A binder at this site on cytochrome c from Campylobacterota faced a mixed chemical problem: a stretch of helices and loops where aliphatic and aromatic side chains lay among charged and polar ones. Covering such a surface displaces water from both kinds, which generally pays for the nonpolar groups and costs something for the rest. Every structure and binding effect below came from computation, and none was measured.

The target sequence: MKKIICAIFFGTCLLSTSLYASTVKGKIFYAQYLKPVCGFNGEVMGKKHTVSEWKTFYDNNQLSLAIKALCPNAPLMTTEKDLTNLYHFLSSFASDSGNVPSCN

The starting nanobody (VHH): EVKLVESGGGLVQPGGSLRLSCAASGFTFSKFLMAWYRQTPGKQRDLVADITTTGTADYGDSVKGRFTISRDNTKNTVYLQMNSLKPEDTAVYYCTAYRMPPSGPGPIFTSWGQGTQVTVSS

Structure prediction before any mutation:
């Protein structure tokens, strides 16, 4: 029996690429605007909450304030695209995500 | 019981000013960060401004330079001074308080109150 399994098609690839790009933009935004005032990298912040907790903050438009609760000097963030990118980045390192921060 | 009561809204012409107040009770006010949100029909509440426990303020881009958030810990009250008002500032304004608990799943946000209506029209 030939076992060439091509179960993952173009649509699945496209979705993964879009989420990856948003996550990368969120990491860059964190490094540029948040890390200098928080003093720790974004993967450390991500581990402070579960995936579900990050989603609740994002869905209720409370993500900016949730970040400021962990980093009081963080700037107020109201730009929808920046918040979406941050959400995807932070939730990818949530405490229950299985990812471990890469320090450096 | 945690309670936040917004007041000071009203009808004002473009270019006018209003001062909103939010009276708080049922928690240690000085330990909480305070924020203002606003909501137009059919949309989510949008974050307008916040102020830290020590009085450091920050603002959304659309209100920066026109609005001033302040707090008086002796009166358990947060304020929003709104100057140079525009029709797009028309909304119901809500305050909220939040803090990080010593342990637990994350920041605690107070529930929403009734809000106070601000209407800017000629």
């Amino acid at each position: 029996m030939k076992k060439i399994i091509c179960a993952i098609f173009f649509g699945t690839c496209l979705l993964s690429t879009s989420l990856y790009a948003s996550t990368v933009k969120g990491k860059i935004f964190y490094a540029q605007y948040l890390k200098p005032v928080c003093g720790f990298n974004g993967e450390v912040m991500g581990k402070k909450h579960t995936v579900s907790e990050w989603k609740t903050f994002y869905d209720n438009n409370q993500l900016s304030l949730a970040i400021k609760a962990l980093c009081p000097n963080a700037p107020l963030m109201t730009t929808e695209k920046d918040l979406t990118n941050l959400y995807h980045f932070l939730s990818s390192f949530a405490s229950d995500s299985g990812n471990v921060p890469s320090c450096n | 019981e945690v309670k936040l009561v917004e007041s000071g809204g009203g009808l004002v012409q473009p270019g006018g000013s209003l001062r909103l107040s939010c009276a708080a009770s049922g928690f240690t006010f000085s330990k909480f960060l305070m924020a203002w949100y606003r909501q137009t029909p059919g949309k989510q509440r949008d974050l307008v401004a916040d102020i830290t426990t020590t009085g450091t303020a920050d603002y959304g881009d659309s209100v920066k330079g026109r609005f001033t958030i302040s707090r008086d810990n002796t009166k358990n009250t947060v304020y929003l001074q709104m100057n140079s008002l525009k029709p797009e500032d028309t909304a119901v304004y809500y305050c909220t308080a939040y803090r990080m608990p010593p342990s637990g799943p994350g920041p605690i946000f107070t529930s929403w109150g009734q809000g106070t209506q601000v209407t800017v029209s000629s």

Numbering runs sequentially along each chain. At the start, the binder's framework residues Tyr37 and Leu47 lay against target Leu65. In CDR2, Asp50 formed a salt bridge with target Lys68, and Asp58 hydrogen-bonded to the backbone of target Leu76. CDR3 spread Tyr98, Met100, Pro107 and Phe109 over the target's helical surface. Each mutant was built on the best design so far, the incumbent, and compared with it.

G106Y/F109D produced far looser predicted binding than the start. Binder Gly106 had only grazed target His49, whereas Phe109 had rested on target Phe57, Gln62 and Leu65. The mutant could not be placed reliably. A carboxylate on that largely nonpolar patch was a plausible cause, though replacing a flexible glycine may also have hurt.

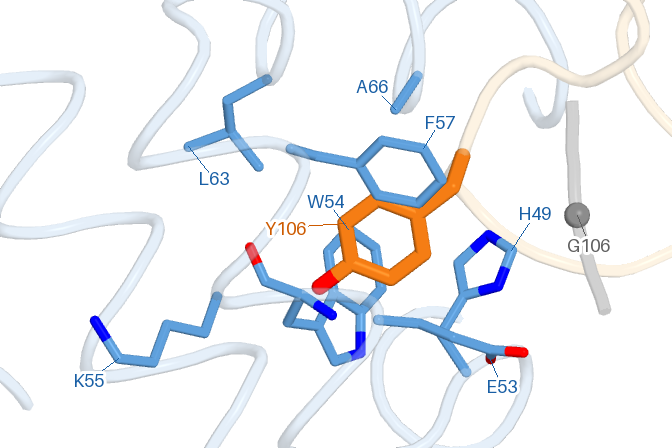
G106Y laid onto the incumbent's pose near target His49, Glu53 and Phe57, with the old side chain gray, the new one orange and target residues blue. The close-ups each come from a single predicted structure, whose polar contacts are dashed; the text follows the consensus of the predictions, so the two can differ.

M100Y/F109W left the modelled hold on the target looser. Binder Met100 had touched target Ala69 and Leu70, and Phe109 had covered the patch around target Phe57. No dependable pose emerged with the larger side chains. Crowding was a reasonable guess, but it could not be pinned on either position.

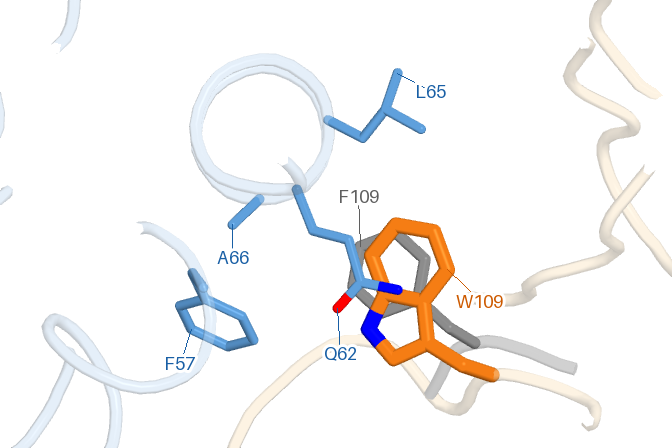
F109W beside target Phe57, Gln62, Leu65 and Ala66.

T52S/I108Y was predicted to bind better and became the incumbent. Neither binder position, 52 in CDR2 or 108 in CDR3, touched the target consistently before or after, so the contacts did not explain the gain.

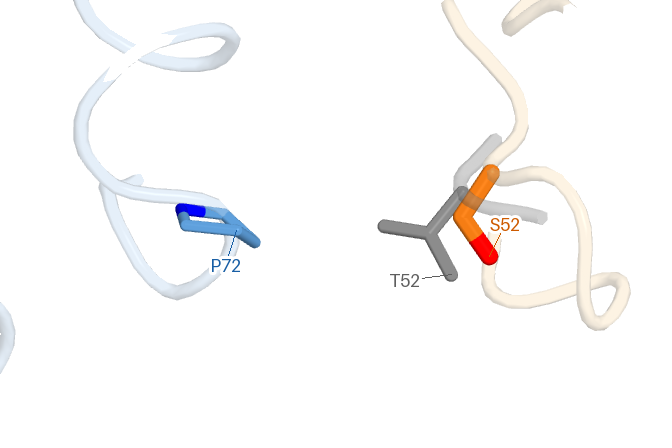
T52S shown with target Pro72.

With Y98K, the binder was expected to grip far worse. The ring of binder Tyr98 had lain across target Leu65 and Ala69, and the mutant had no trustworthy pose. Lysine probably suffered from putting a flexible, charged chain on a hydrophobic patch, close to the target's own Lys68.

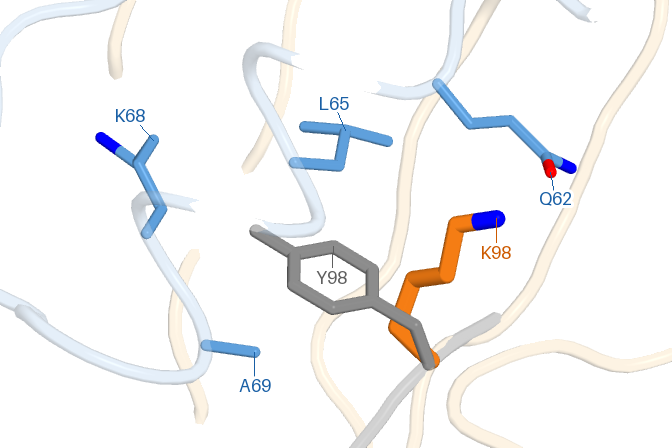
Y98K laid onto the incumbent's pose near target Leu65, Lys68 and Ala69.

Under S52T/P107V, the computed interaction was essentially unaffected, and the incumbent stayed. Position 52 still made no lasting contact. Binder Val107 kept the proline's contacts with target Ala66 and Ala69 and exchanged target Phe57 for His49, while binder Gly106 lost a backbone hydrogen bond to that histidine. Another small nonpolar residue was apparently tolerable at 107.

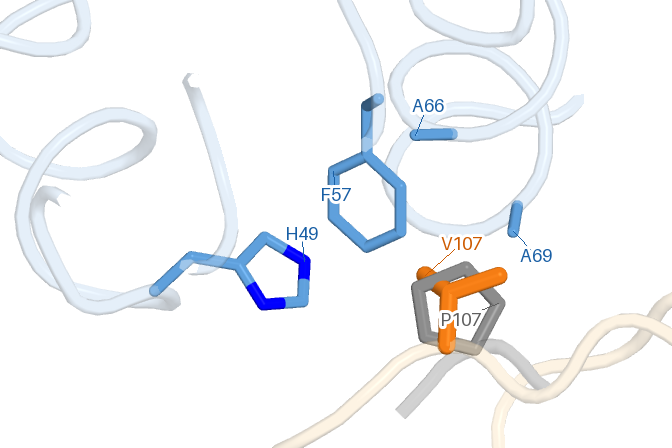
P107V among target His49, Phe57, Ala66 and Ala69.

Y98L rendered the binder stickier in the model and was carried forward. Leucine covered target Leu65 and Ala69 as tyrosine had. Binder Leu33 gained target Lys68 and binder Tyr108 reached Ala69, while some other contacts lapsed, including binder Pro107 on target Phe57. A wholly nonpolar side chain seemed to suit this spot better than one bearing a hydroxyl or a charge.

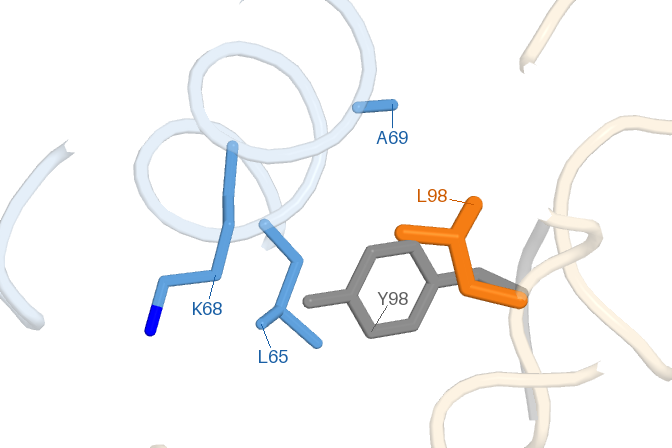
Y98L against target Leu65, Lys68 and Ala69.

L33F/P102L produced much looser predicted binding than the incumbent. Leu33, in the binder's CDR1, had met target Leu65 and Lys68, and Pro102 in CDR3 had sat on target Ala69 and Leu70. The mutant's placement was uncertain. The ring may have been too bulky, or the loop may have needed proline's rigidity.

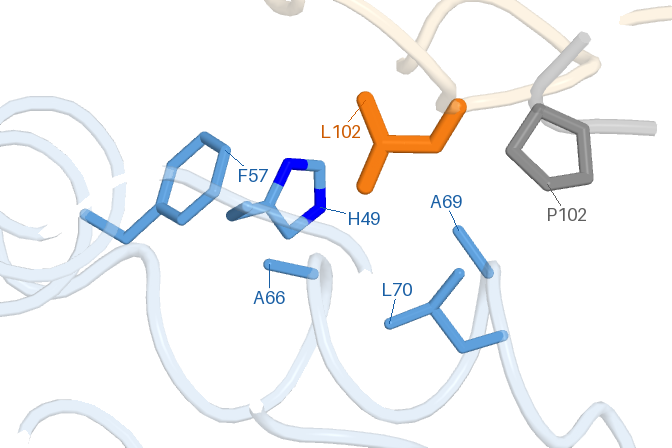
P102L with target His49, Ala69 and Leu70.

T96S/L98F left the computed hold tighter, and both substitutions were kept. Binder Phe98 retained target Leu65 and Ala69 and extended to Phe57 and Ala66. Binder Ser96 just brushed target Gln62, where threonine had made no regular contact, and binder Tyr108 moved from target Ala69 to Glu53. A broad ring without tyrosine's hydroxyl was an attractive explanation, although the serine's share was not separated out.

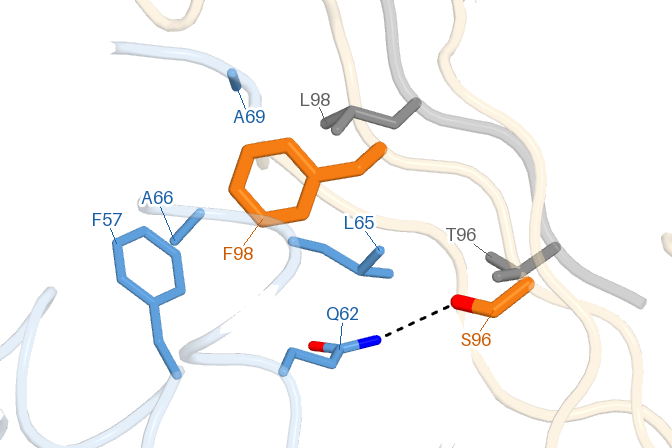
T96S/L98F facing target Phe57, Gln62, Leu65, Ala66 and Ala69.

L33I/M100S was predicted to bind far better and took over as incumbent. Binder Ile33 stayed on target Lys68 and traded Leu65 for Ala69, while Ser100 kept methionine's contact with target Ala69. Binder Phe98 added target Gln62, and binder Pro102 added target His49. Shrinking residue 100 may have let CDR3 settle closer, but the differently branched residue at 33 could equally have contributed.

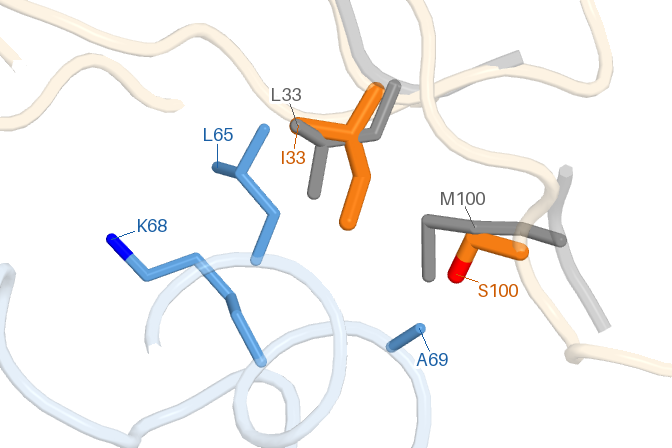
L33I/M100S beside target Leu65, Lys68 and Ala69.

With S100T/Y108I, the modelled grip was far worse. In the incumbent, binder Tyr108 lay against target His49, Glu53 and Phe57 and hydrogen-bonded to Glu53. Isoleucine lost both that bond and the histidine. Binder Thr100 touched target His49 and Phe57 instead of Ala69, which binder Phe98 also let go. Either substitution could have unsettled the loop.

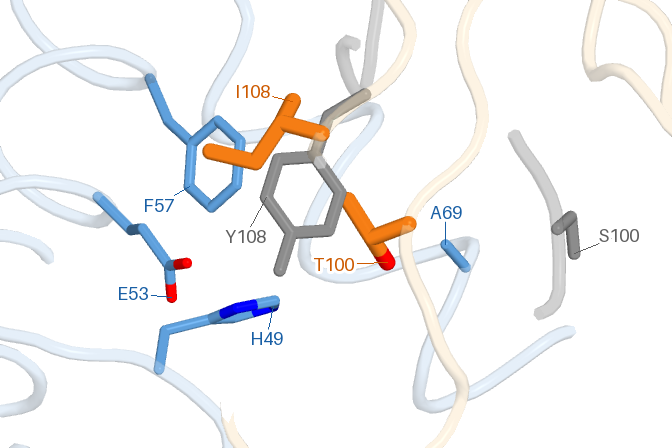
S100T/Y108I with target His49, Glu53, Phe57 and Ala69.

Under I33R/S100L, the predicted interaction was strongly disfavoured. Binder Arg33 swapped target Ala69 for Leu65 and brought its positive charge close to target Lys68. Binder Leu100 added target Phe57, but the binder's Phe98 lost target Ala69 and its Ser96 lost a hydrogen bond to target Gln62. Charge repulsion and renewed bulk at 100 were both credible causes.

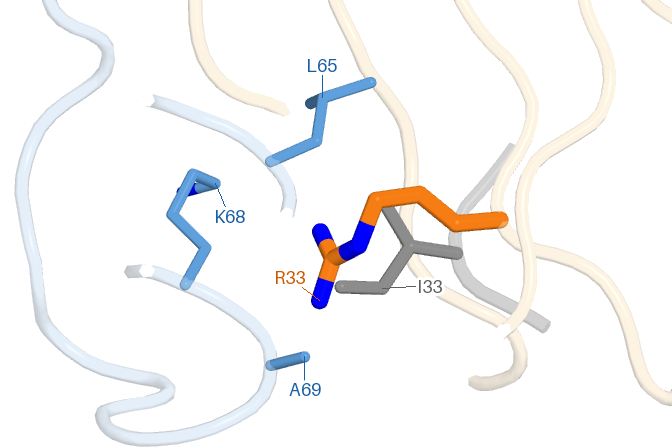
I33R next to target Leu65, Lys68 and Ala69.

D58S/F109Y made the binder far less sticky in the calculation. Binder Asp58 had by now formed a salt bridge with target Lys68 alongside its bond to the Leu76 backbone. Serine still touched Leu76, but its only polar link was a hydrogen bond to Lys68. Binder Phe109 had covered target Thr56, Phe57, Asn60 and Gln62, whereas tyrosine found no stable contact, perhaps for lack of room for its hydroxyl.

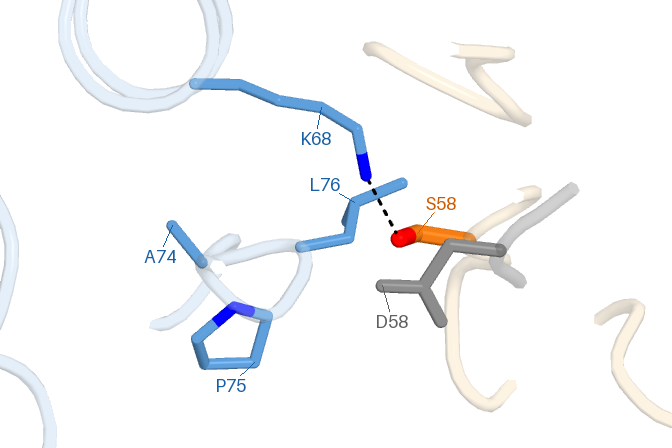
D58S near target Lys68, Pro75 and Leu76.

D58Y produced far looser computed binding. The binder's new ring leaned on target Lys68 and Leu76 but supplied neither the salt bridge nor the backbone hydrogen bond, and binder Tyr108 came away from target Glu53. This single substitution suggested that packing could not replace the carboxylate.

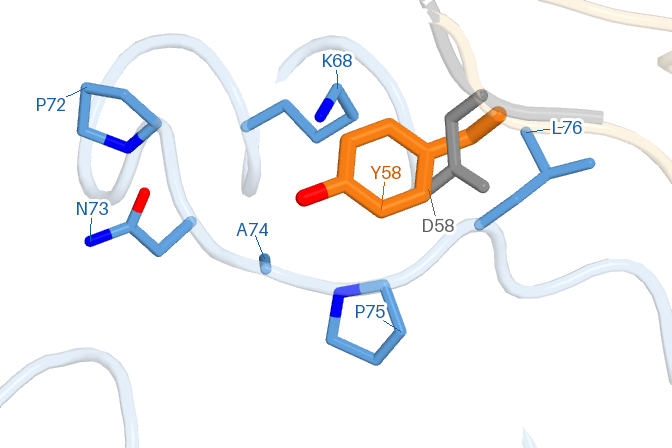
D58Y with target Lys68 and Pro72 through Leu76.

D50L/R99Y left the predicted hold looser. Binder Leu50 still touched target Leu65 and Lys68 but could not pair with the lysine's charge. In CDR3, Arg99 had skimmed target Ala69, and tyrosine made no persistent contact. The pose shifted, adding some contacts but breaking binder Asp58's bond to the target backbone. The missing salt bridge was the likelier cause, though it was not isolated.

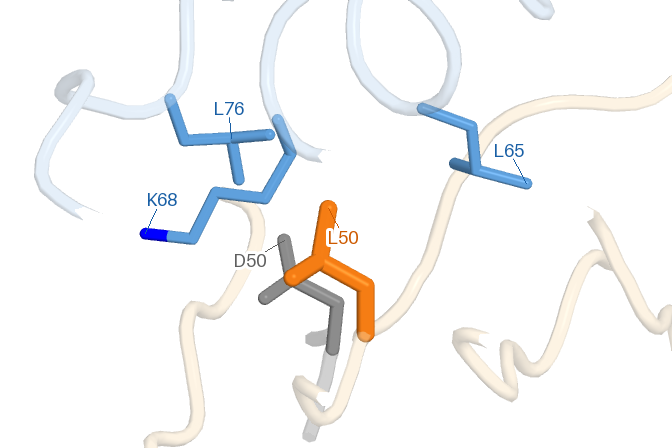
D50L among target Leu65, Lys68 and Leu76.

Y108I was predicted to bind far worse than the incumbent. Binder Ile108 kept target Glu53 and Phe57 but lost the Glu53 hydrogen bond and the contact with His49. Binder Ser100 and Pro102 also parted from target Ala69 and His49, respectively. This lone substitution showed that the tyrosine mattered in the model, probably because its ring and hydroxyl anchored the surrounding loop.

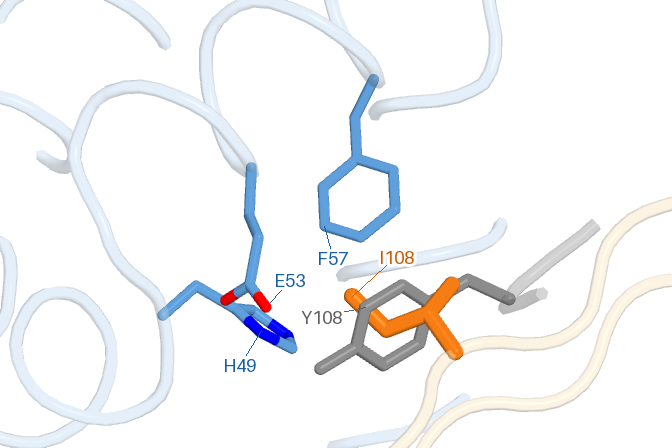
Y108I against target His49, Glu53 and Phe57.

With D58N/F109D, the binder was expected to grip much worse. Binder Asn58, similar to aspartate in shape but neutral, still touched target Leu76 yet lost the salt bridge and backbone bond. Binder Asp109 held none of phenylalanine's contacts. Both losses probably counted.

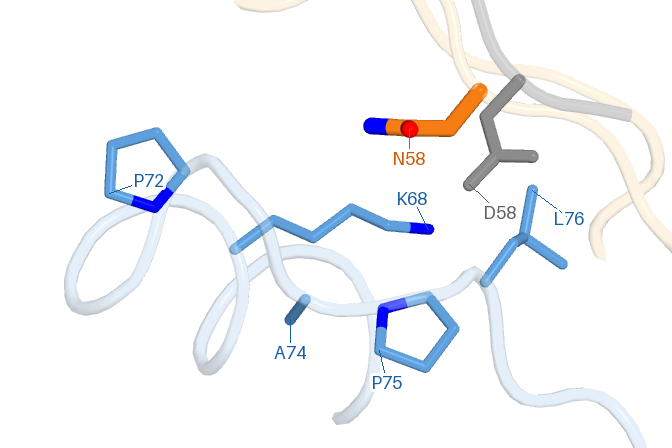
D58N near target Lys68, Pro75 and Leu76.

Under S96T/Y108I, the modelled interaction was heavily disfavoured. Binder Thr96 merely grazed target Gln62 and Leu65, without serine's hydrogen bond, and binder Ile108 retained only target Phe57. Since Y108I alone had been very costly, the effect of threonine remained unclear.

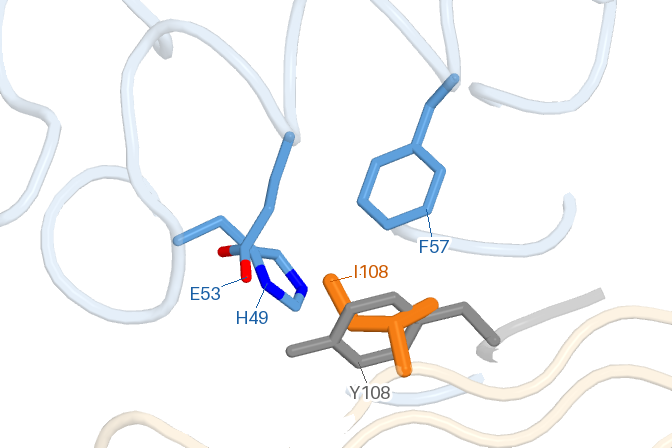
Y108I shown with target His49, Glu53 and Phe57.

The best design overall was the incumbent established by L33I/M100S. It differed from the start by L33I/T52S/T96S/Y98F/M100S/I108Y and was predicted to bind far better, with a confidently modelled interface.

Its sequence: EVKLVESGGGLVQPGGSLRLSCAASGFTFSKFIMAWYRQTPGKQRDLVADISTTGTADYGDSVKGRFTISRDNTKNTVYLQMNSLKPEDTAVYYCSAFRSPPSGPGPYFTSWGQGTQVTVSS

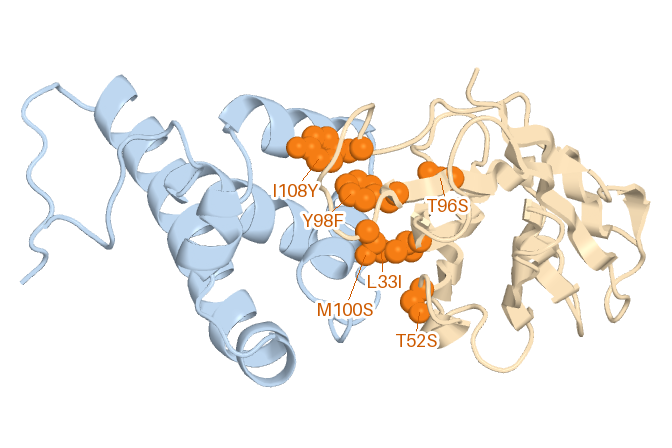
The final complex, with the target pale blue, the binder pale orange and side chains that differ from the start as orange spheres.

The predictions favoured a nonpolar centre with specific polar partners around it. Over target Phe57, Leu65 and Ala69, the preferred designs carried a hydrophobic residue at binder position 98, phenylalanine in the best of them, supported by binder Ile33, Tyr37, Leu47, Pro102 and Phe109. At the edges, they kept binder Asp50 and Asp58 against target Lys68, and binder Tyr108 reaching target His49 and Glu53. Single substitutions gave the firmest evidence for positions 58, 98 and 108, while the case for small serines at 96 and 100 rested on paired changes. The predictions argued against positive charge at 33 or 98, removing either aspartate, enlarging residue 100, or giving up the tyrosine at 108, and every mutant that replaced Phe109 fared worse.